Reshaping a minibinder against UDP-N-acetylglucosamine kinase

The surface this binder covers on UDP-N-acetylglucosamine kinase from Erysipelotrichia is built from two helical stretches and nearby loops, where leucine and valine side chains lie among charged ones. The binder, 92 residues long, meets it mainly through its second helix. All structures and binding outcomes described here come from computation, and none has been measured.

Target sequence: MQRLIIITGDLAAGKSTLAAALSEKLHIPFITKDRLKEIACDIIGFHSRLENRLLSENAVSSMIYFFEQAAKVGQDLIMEANFRSVELLQLKTLADENFYRVVLVVLTGEVNLLYQRYIDRLPSRHIAHQALPLERSFEEFATYIDELRREQLIFTPHEIDMSELDEEEVVNQALDIIYRELGQ

Starting binder sequence: SDLVNSEDDAEDLALLEMYEKQLEAIKKLIRNQNKAMKKFYDEHLPGDGDDEEAYDEYEKMYEKKLKLQKEYVDVALKYNETKERIEKRRRQ

Computed backbone of the complex, before any changes:
């Protein structure tokens, strides 16, 4: 059975770095929301918070369309985003219909650490990821993290807390989860 | 054991049919909401983004869509749980 690896979790936790490393080590292609959103933003732009959200919806919808096509040819795939429950439900439907084995990895961290990473990276982040207003207070950030964490995950979650781990340790924990759940 | 499972299956199959109807109804509401939002956007929002009242109204329409999507997920989870319960009984 083909493998679908879903990476989701906290803002600023390093999900895209993990996805890229897993793709290299497992030889499985990956697709990420952030990169698709950046491409769309560079061509179309946005002028409001609402338009920025529509770019996000377009990015995730495009990812789901790509998985649908990959499933027709039995291609393994890694998908990374802050997925909403309705999007995860769509992925579950497609995966079940095409006999995929699925692992959901949830990358989390201490909120204070995540906030510091978020603030430190604002000057160098792609404009697509700088919400309006451009900065959030810690309280606003923590509220947003709480909202993300309340999303129903549809699949059994396998959490990795990155707070005291380096990138290699996070990748190794993810590989251990994938091997345990999907075999080999 | 088969007689008991048959009655439990009948109840759960009735629940699946009910949930399927609910899911279809909510899906239609979401489609209608998307259509209403697109129409509103096309009529009131293209351009410089200087109509704050129109953007506020669109935000409210978007929040209604999110609520409908949450309702869809809630019912879908109940559907899946009921289906799994039937499958588990049939394996025993």
């Amino acid at each position: 059975m083909q493998r679908l690896i879903i990476i989701t979790g906290d803002l600023a936790a390093g999900k895209s770095t993990l996805a890229a490393a897993l793709s290299e080590k497992l030889h499985i292609p990956f697709i990420t929301k952030d990169r698709l959103k950046e491409i769309a933003c560079d061509i179309i732009g946005f002028h409001s918070r609402l338009e920025n959200r529509l770019l996000s919806e377009n990015a995730v919808s495009s990812m789901i369309y790509f998985f649908e096509q990959a499933a027709k040819v039995g291609q393994d795939l890694i998908m990374e985003a802050n997925f909403r429950s309705v999007e995860l439900l769509q992925l579950k439907t497609l995966a079940d219909e095409n006999f995929y084995r699925v692992v959901l990895v949830v990358l989390t961290g201490e909120v204070n650490l995540l906030y510091q990473r978020y603030i430190d990276r604002l000057p160098s982040r792609h404009i697509a990821h700088q919400a309006l207003p451009l900065e959030r207070s810690f309280e606003e950030f923590a509220t947003y993290i709480d909202e993300l964490r309340r999303e129903q995950l549809i699949f059994t979650p396998h959490e990795i807390d990155m707070s005291e781990l380096d990138e290699e340790e996070v990748v190794n924990q993810a590989l251990d989860i994938i091997y345990r759940e999907l075999g080999q | 054991s088969d007689l008991v499972n048959s009655e439990d299956d009948a109840e759960d199959l009735a629940l699946l049919e009910m949930y399927e109807k609910q899911l279809e109804a909510i899906k239609k509401l979401i489609r209608n909401q998307n259509k209403a939002m697109k129409k509103f956007y096309d009529e009131h929002l293209p351009g410089d983004g200087d109509d704050e009242e129109a953007y506020d109204e669109y935000e409210k329409m978007y929040e209604k869509k999110l609520k409908l999507q949450k309702e869809y997920v809630d019912v879908a989870l109940k559907y899946n749980e009921t289906k799994e319960r039937i499958e588990k009984r049939r394996r025993q």

Each mutant is made from the template, the best design so far, and compared with it. The starting binder is the first template, and substitutions carry forward only when a mutant replaces it.

Mutant 1. The binder's Y55 rests against target S48 and L50, and its Y58 also touches L50. What happens with Y to F at both positions 55 and 58? Prediction: The modelled interaction is about the same, and the template stays. Both rings keep their partners, and F58 also reaches target L54. The two hydroxyl groups appear to contribute little.

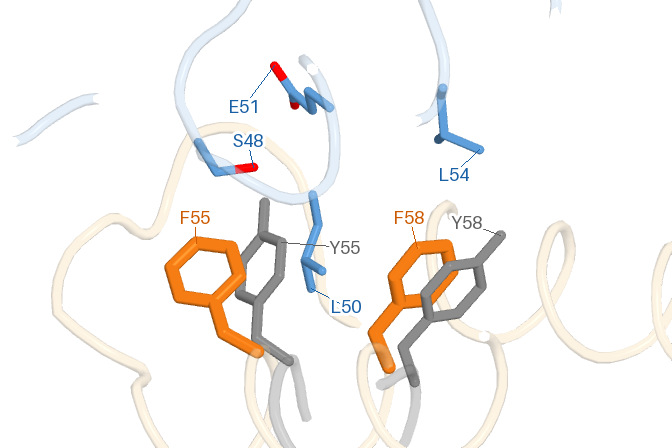
Y to F at positions 55 and 58, with old side chains in gray, new ones in orange, and target S48, L50, E51 and L54 in blue. Throughout, dashed lines are the polar contacts of just the one model drawn; the text goes by what most predictions agree on, which may be fewer bonds.

Mutant 2. Binder V73 sits against target S85 and V86, while binder N80 only grazes target L89 and K92. How does V to H at position 73 fare together with N to Y at position 80? Prediction: The pair is strongly disfavored by the calculation, which finds no reliable placement for the binder. Either larger side chain might crowd the interface, but this mutant cannot separate their effects.

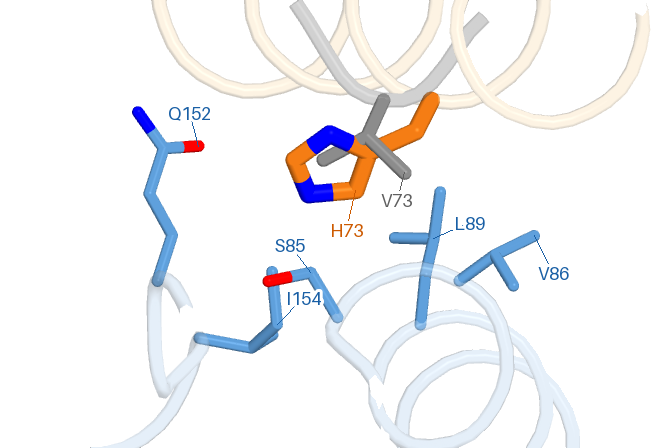
V to H at position 73, with target S85, V86, L89, Q152 and I154.

Mutant 3. Binder Y62 lies against target R53. What follows from Y to L at position 62? Prediction: The mutant is expected to be a weaker binder, and its bound arrangement is uncertain. An aromatic ring offers arginine a broad, electron-rich face, which leucine probably cannot replace.

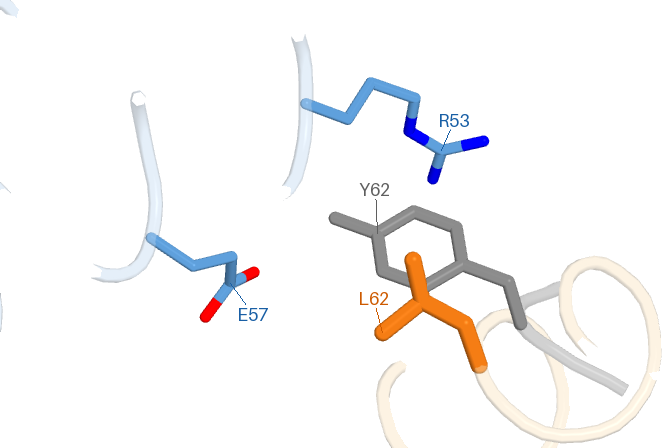
Y to L at position 62, with target R53 and E57.

Mutant 4. Binder Q69 forms a hydrogen bond with target R84 and touches target V86. What does Q to I at position 69 do? Prediction: The modelled interaction gets much weaker, with no dependable bound structure. Isoleucine might suit the valine, but its side chain cannot hydrogen bond to the arginine, a likely reason for the loss.

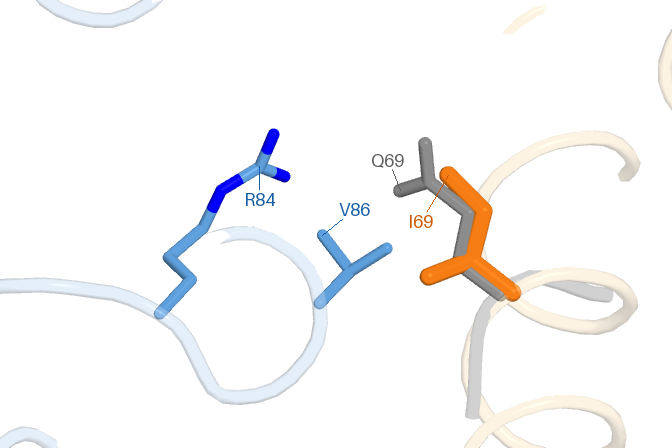
Q to I at position 69, with target R84 and V86.

Mutant 5. Binder E59 makes a salt bridge, a pairing of opposite charges, with target R53. How does the calculation treat E to Y at position 59? Prediction: It disfavors the mutant and cannot place it with confidence. Removing the negative charge beside R53 probably costs more than another ring can repay.

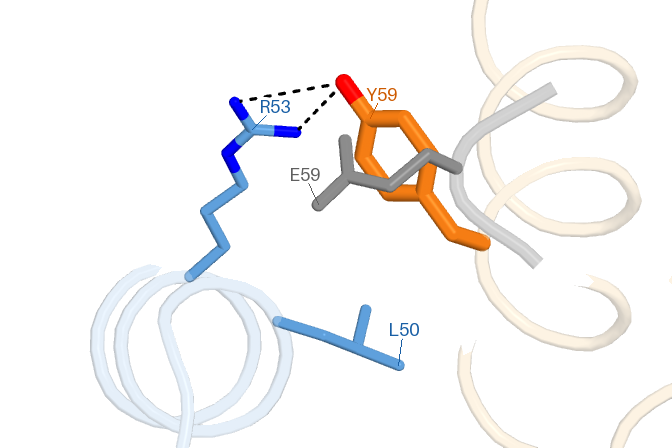
E to Y at position 59, with target L50 and R53.

Mutant 6. Another salt bridge joins binder K65 to target E57. What comes of reversing the charge, with K to E at position 65? Prediction: Expected binding is essentially unchanged, and the template keeps K65. The new glutamate has no lasting contact with the target, so this bridge seems dispensable.

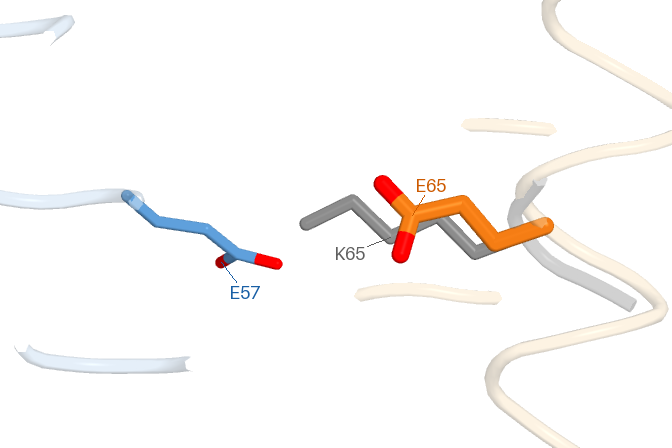
K to E at position 65, with target E57.

Mutant 7. Binder V73 meets target S85 and V86 with a short, branched side chain. What is the effect of V to L at position 73? Prediction: The modelled interaction gets weaker, and no trustworthy arrangement emerges. Since both residues are hydrophobic, size or shape is the likely issue: there may be little room for the longer leucine.

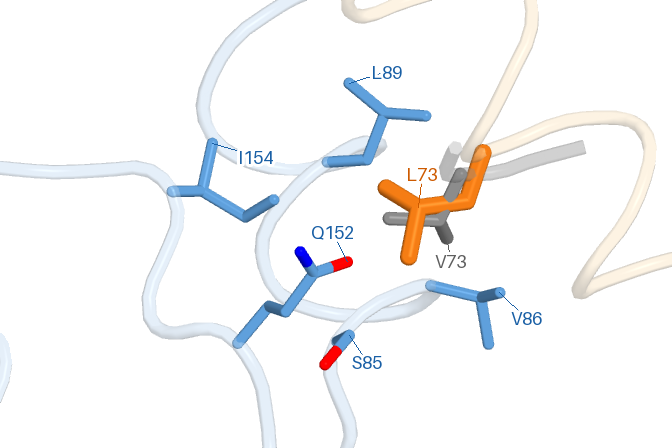
V to L at position 73, with target S85, V86, L89, Q152 and I154.

Mutant 8. Binder Q69 offers a neutral amide to target R84 while touching target V86. What about Q to E at position 69? Prediction: This mutant is expected to be a stronger binder and becomes the template. E69 forms a salt bridge with R84 and still touches V86, so the gain probably comes from adding charge while preserving reach. Elsewhere, Y41 in the binder's first helix meets target L50, and binder K65 loses its bridge to target E57.

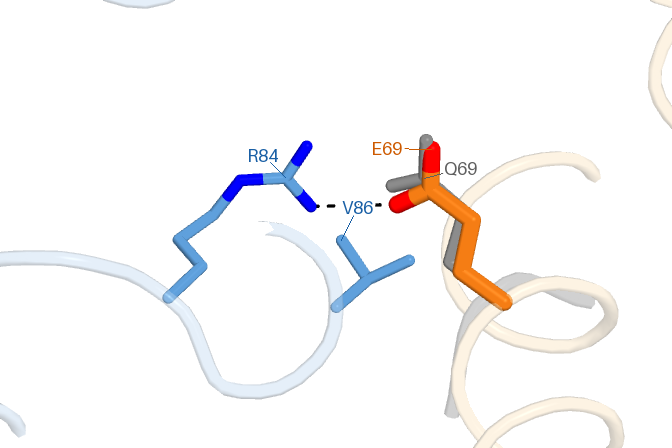
Q to E at position 69, with target R84 and V86.

Mutant 9. Binder E69 now pairs with target R84, and binder V73 still contacts target S85 and V86. What results from E to D at position 69 plus V to T at position 73? Prediction: The modelled interaction gets far weaker, leaving the binder's placement unresolved. Aspartate may be too short for the bridge, and threonine puts a hydroxyl where a methyl group was. Either or both could be responsible.

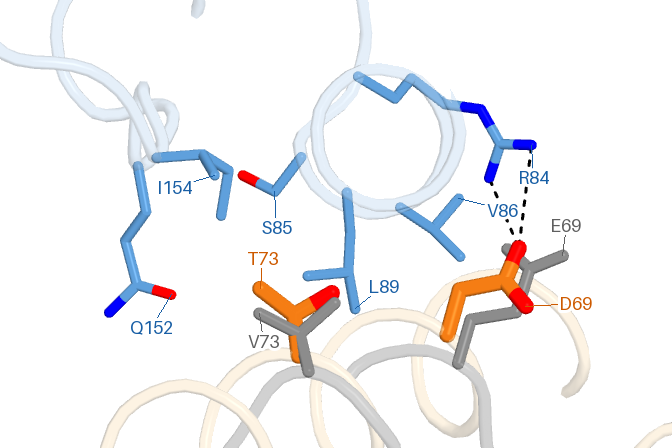
E to D at position 69 and V to T at position 73, with target residues including R84, S85 and V86.

Mutant 10. Binder E59 remains the charged partner of target R53. How does E to L at position 59 turn out? Prediction: A much weaker binder is expected. L59 hardly reaches R53, and the return of the bridge between binder K65 and target E57 does not compensate. With tyrosine also disfavored here, the negative charge looks important.

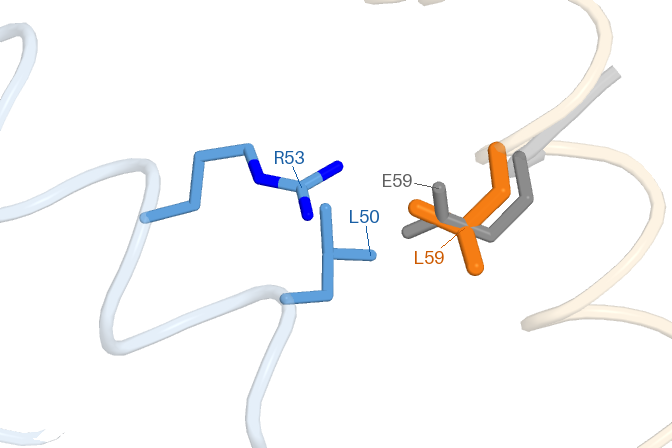
E to L at position 59, with target L50 and R53.

Mutant 11. Binder E84, on the second helix, has no consistent contact with the target. What does E to D at position 84 bring? Prediction: The calculation has no real preference, so the template stands. D84 also lacks a steady partner, which presumably explains why the shortening matters so little.

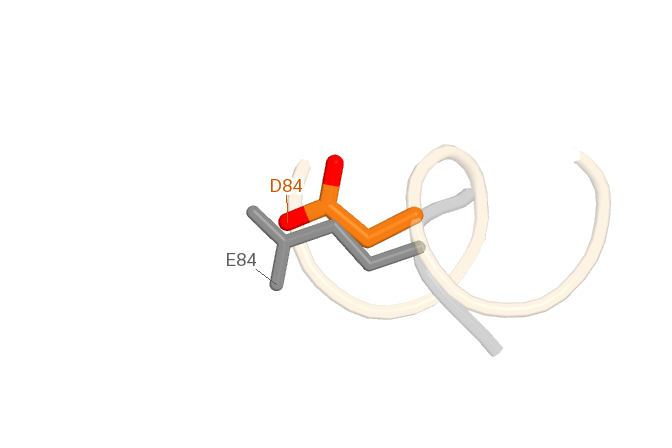
E to D at position 84, with no target residue near enough to be drawn.

Mutant 12. Binder N80 makes only glancing contact with target L89 and K92. What happens with N to F at position 80? Prediction: The modelled interaction gets stronger, and F80 enters the template. The ring settles against both residues, probably covering the leucine and the hydrocarbon stem of the lysine better than asparagine can. Binder Y55 meanwhile loses contact with target S48.

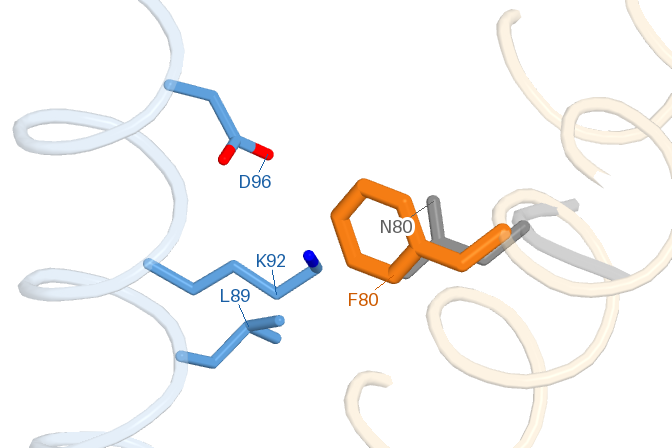
N to F at position 80, with target L89, K92 and D96.

Mutant 13. Binder Y72 also leans on target L89. How does Y to L at position 72 fare? Prediction: It is favored by the calculation and carried forward. L72 keeps the L89 contact, and binder L77 now reaches target I154. The smaller side chain may let the helix seat itself better.

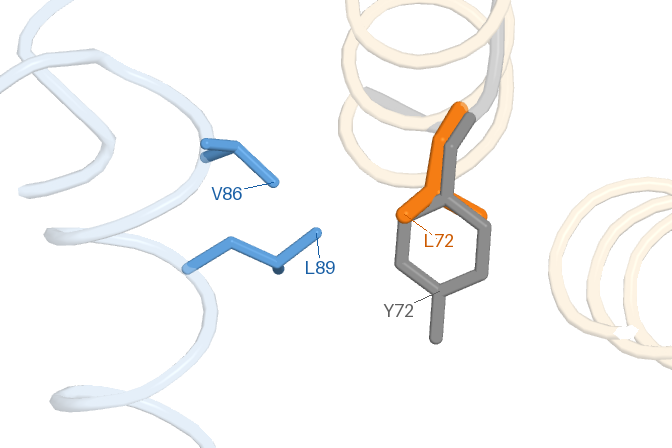
Y to L at position 72, with target V86 and L89.

Mutant 14. Binder P46 lies in a loop with no steady target partner, while binder A76, in the second helix, touches target L89. What follows from P to K at position 46 with A to G at position 76? Prediction: A stronger binder is expected, and both substitutions join the template. K46 finds no lasting partner, and G76 only brushes L89. Binder F80 extends to target T93 and D96, while binder Y41 gains a hydrogen bond to target E51 and loses a contact with target L54. A small repositioning may explain the gain, but neither substitution can be credited alone.

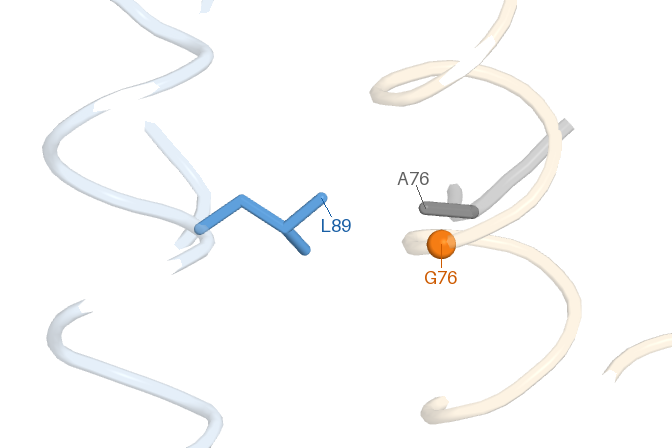
A to G at position 76, with target L89.

Mutant 15. Neither binder E11, in the first helix, nor binder G49, in a loop, holds a steady target contact. What comes of E to A at position 11 with G to R at position 49? Prediction: The modelled interaction stays about level, and neither is kept. A11 has no regular partner, and the new arginine merely skims target H47, apparently too lightly to matter.

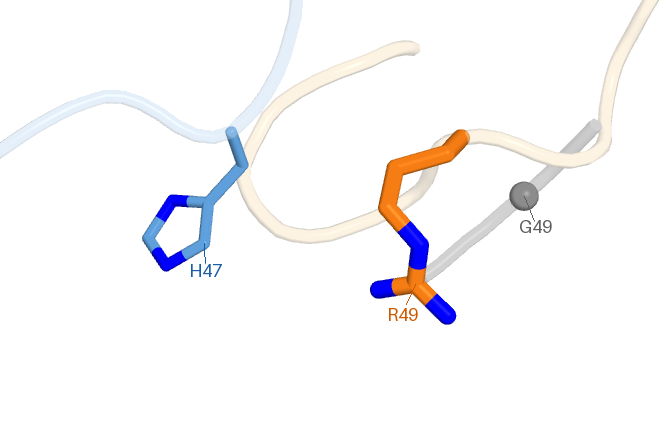
G to R at position 49, with target H47.

Mutant 16. Binder F80 spans target L89, K92, T93 and D96. What does F to T at position 80 do? Prediction: The calculation strongly disfavors it. T80 retains only K92, suggesting that threonine is too small to cover this patch. Binder K83 also loses a salt bridge with target D96, and although binder E87 no longer sits near that like charge, any relief is insufficient.

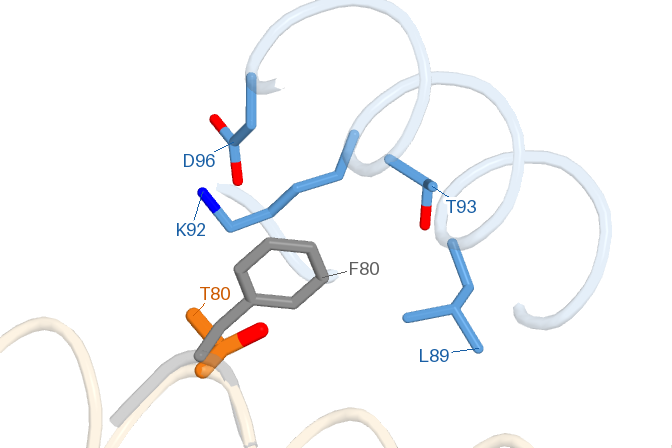
F to T at position 80, with target L89, K92, T93 and D96.

Mutant 17. Binder Y55 rests on target L50. What is the effect of Y to L at position 55? Prediction: The mutant is expected to bind about as well as the template, which is retained. L55 scarcely touches L50, so close packing from this position seems unnecessary.

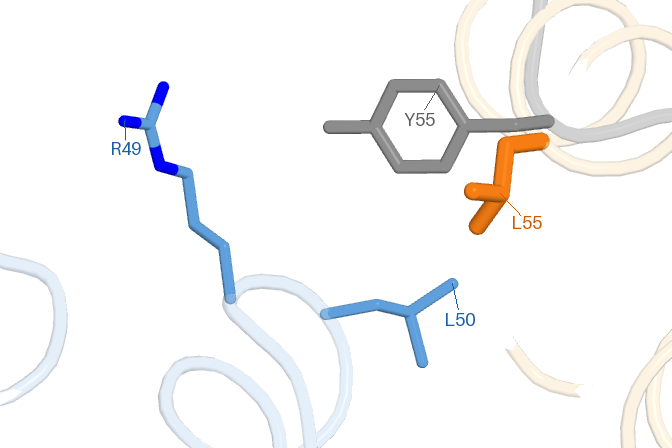
Y to L at position 55, with target R49 and L50.

Mutant 18. With binder Y55 still against target L50, how does Y to F at position 55 fare on its own? Prediction: It is neither favored nor disfavored by the calculation, and Y55 stays. F55 makes only faint contact with L50, while binder Y41 gains packing against target E51. Position 55 appears tolerant of each replacement tried.

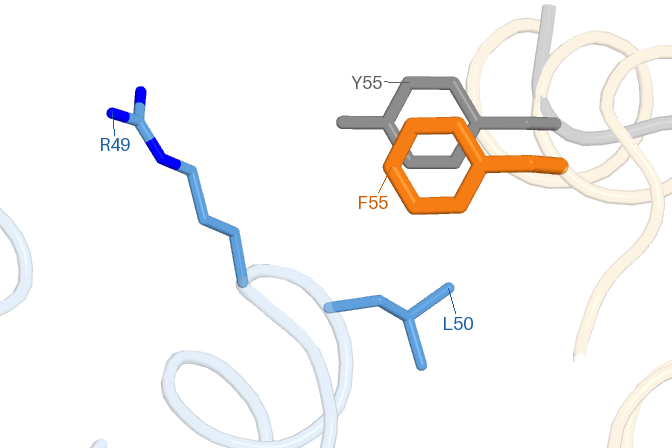
Y to F at position 55, with target R49 and L50.

The best design overall is mutant 14, which is expected to be a much stronger binder than the start and has a confidently predicted interface. It carries P to K at position 46, Q to E at position 69, Y to L at position 72, A to G at position 76 and N to F at position 80.

Final binder sequence: SDLVNSEDDAEDLALLEMYEKQLEAIKKLIRNQNKAMKKFYDEHLKGDGDDEEAYDEYEKMYEKKLKLEKELVDVGLKYFETKERIEKRRRQ

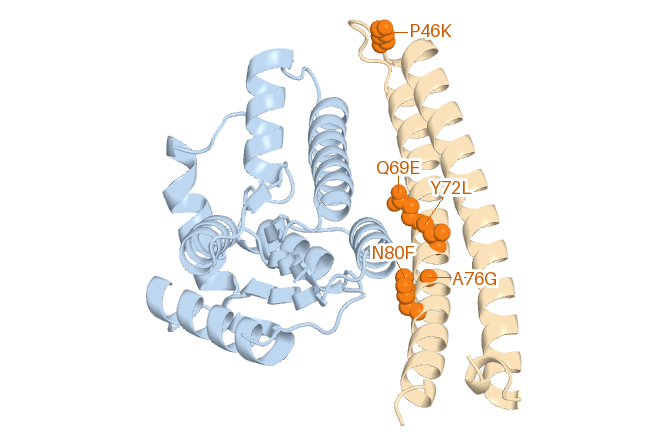
The whole final complex, with the target in pale blue, the binder in pale orange and side chains that differ from the start as orange spheres.

What does this target want from a binder? The predictions favor a helix that answers two target arginines with glutamates: binder E59 for R53, supported by the aromatic binder Y62, and binder E69 for R84. Around target V86 and L89 they favor hydrophobic side chains of particular sizes, with leucine at binder position 72, compact valine at 73 and a broad phenylalanine ring at 80. Binder K46 and G76 are favored as a pair, while positions 55, 58, 65 and 84 tolerate the substitutions tried.

The predictions argue against removing the charge at binder position 59, trading the ring at 62 for leucine, putting isoleucine at 69, enlarging 73 or shrinking 80 to threonine. Even the seemingly mild pairing of aspartate at 69 with threonine at 73 is one to avoid.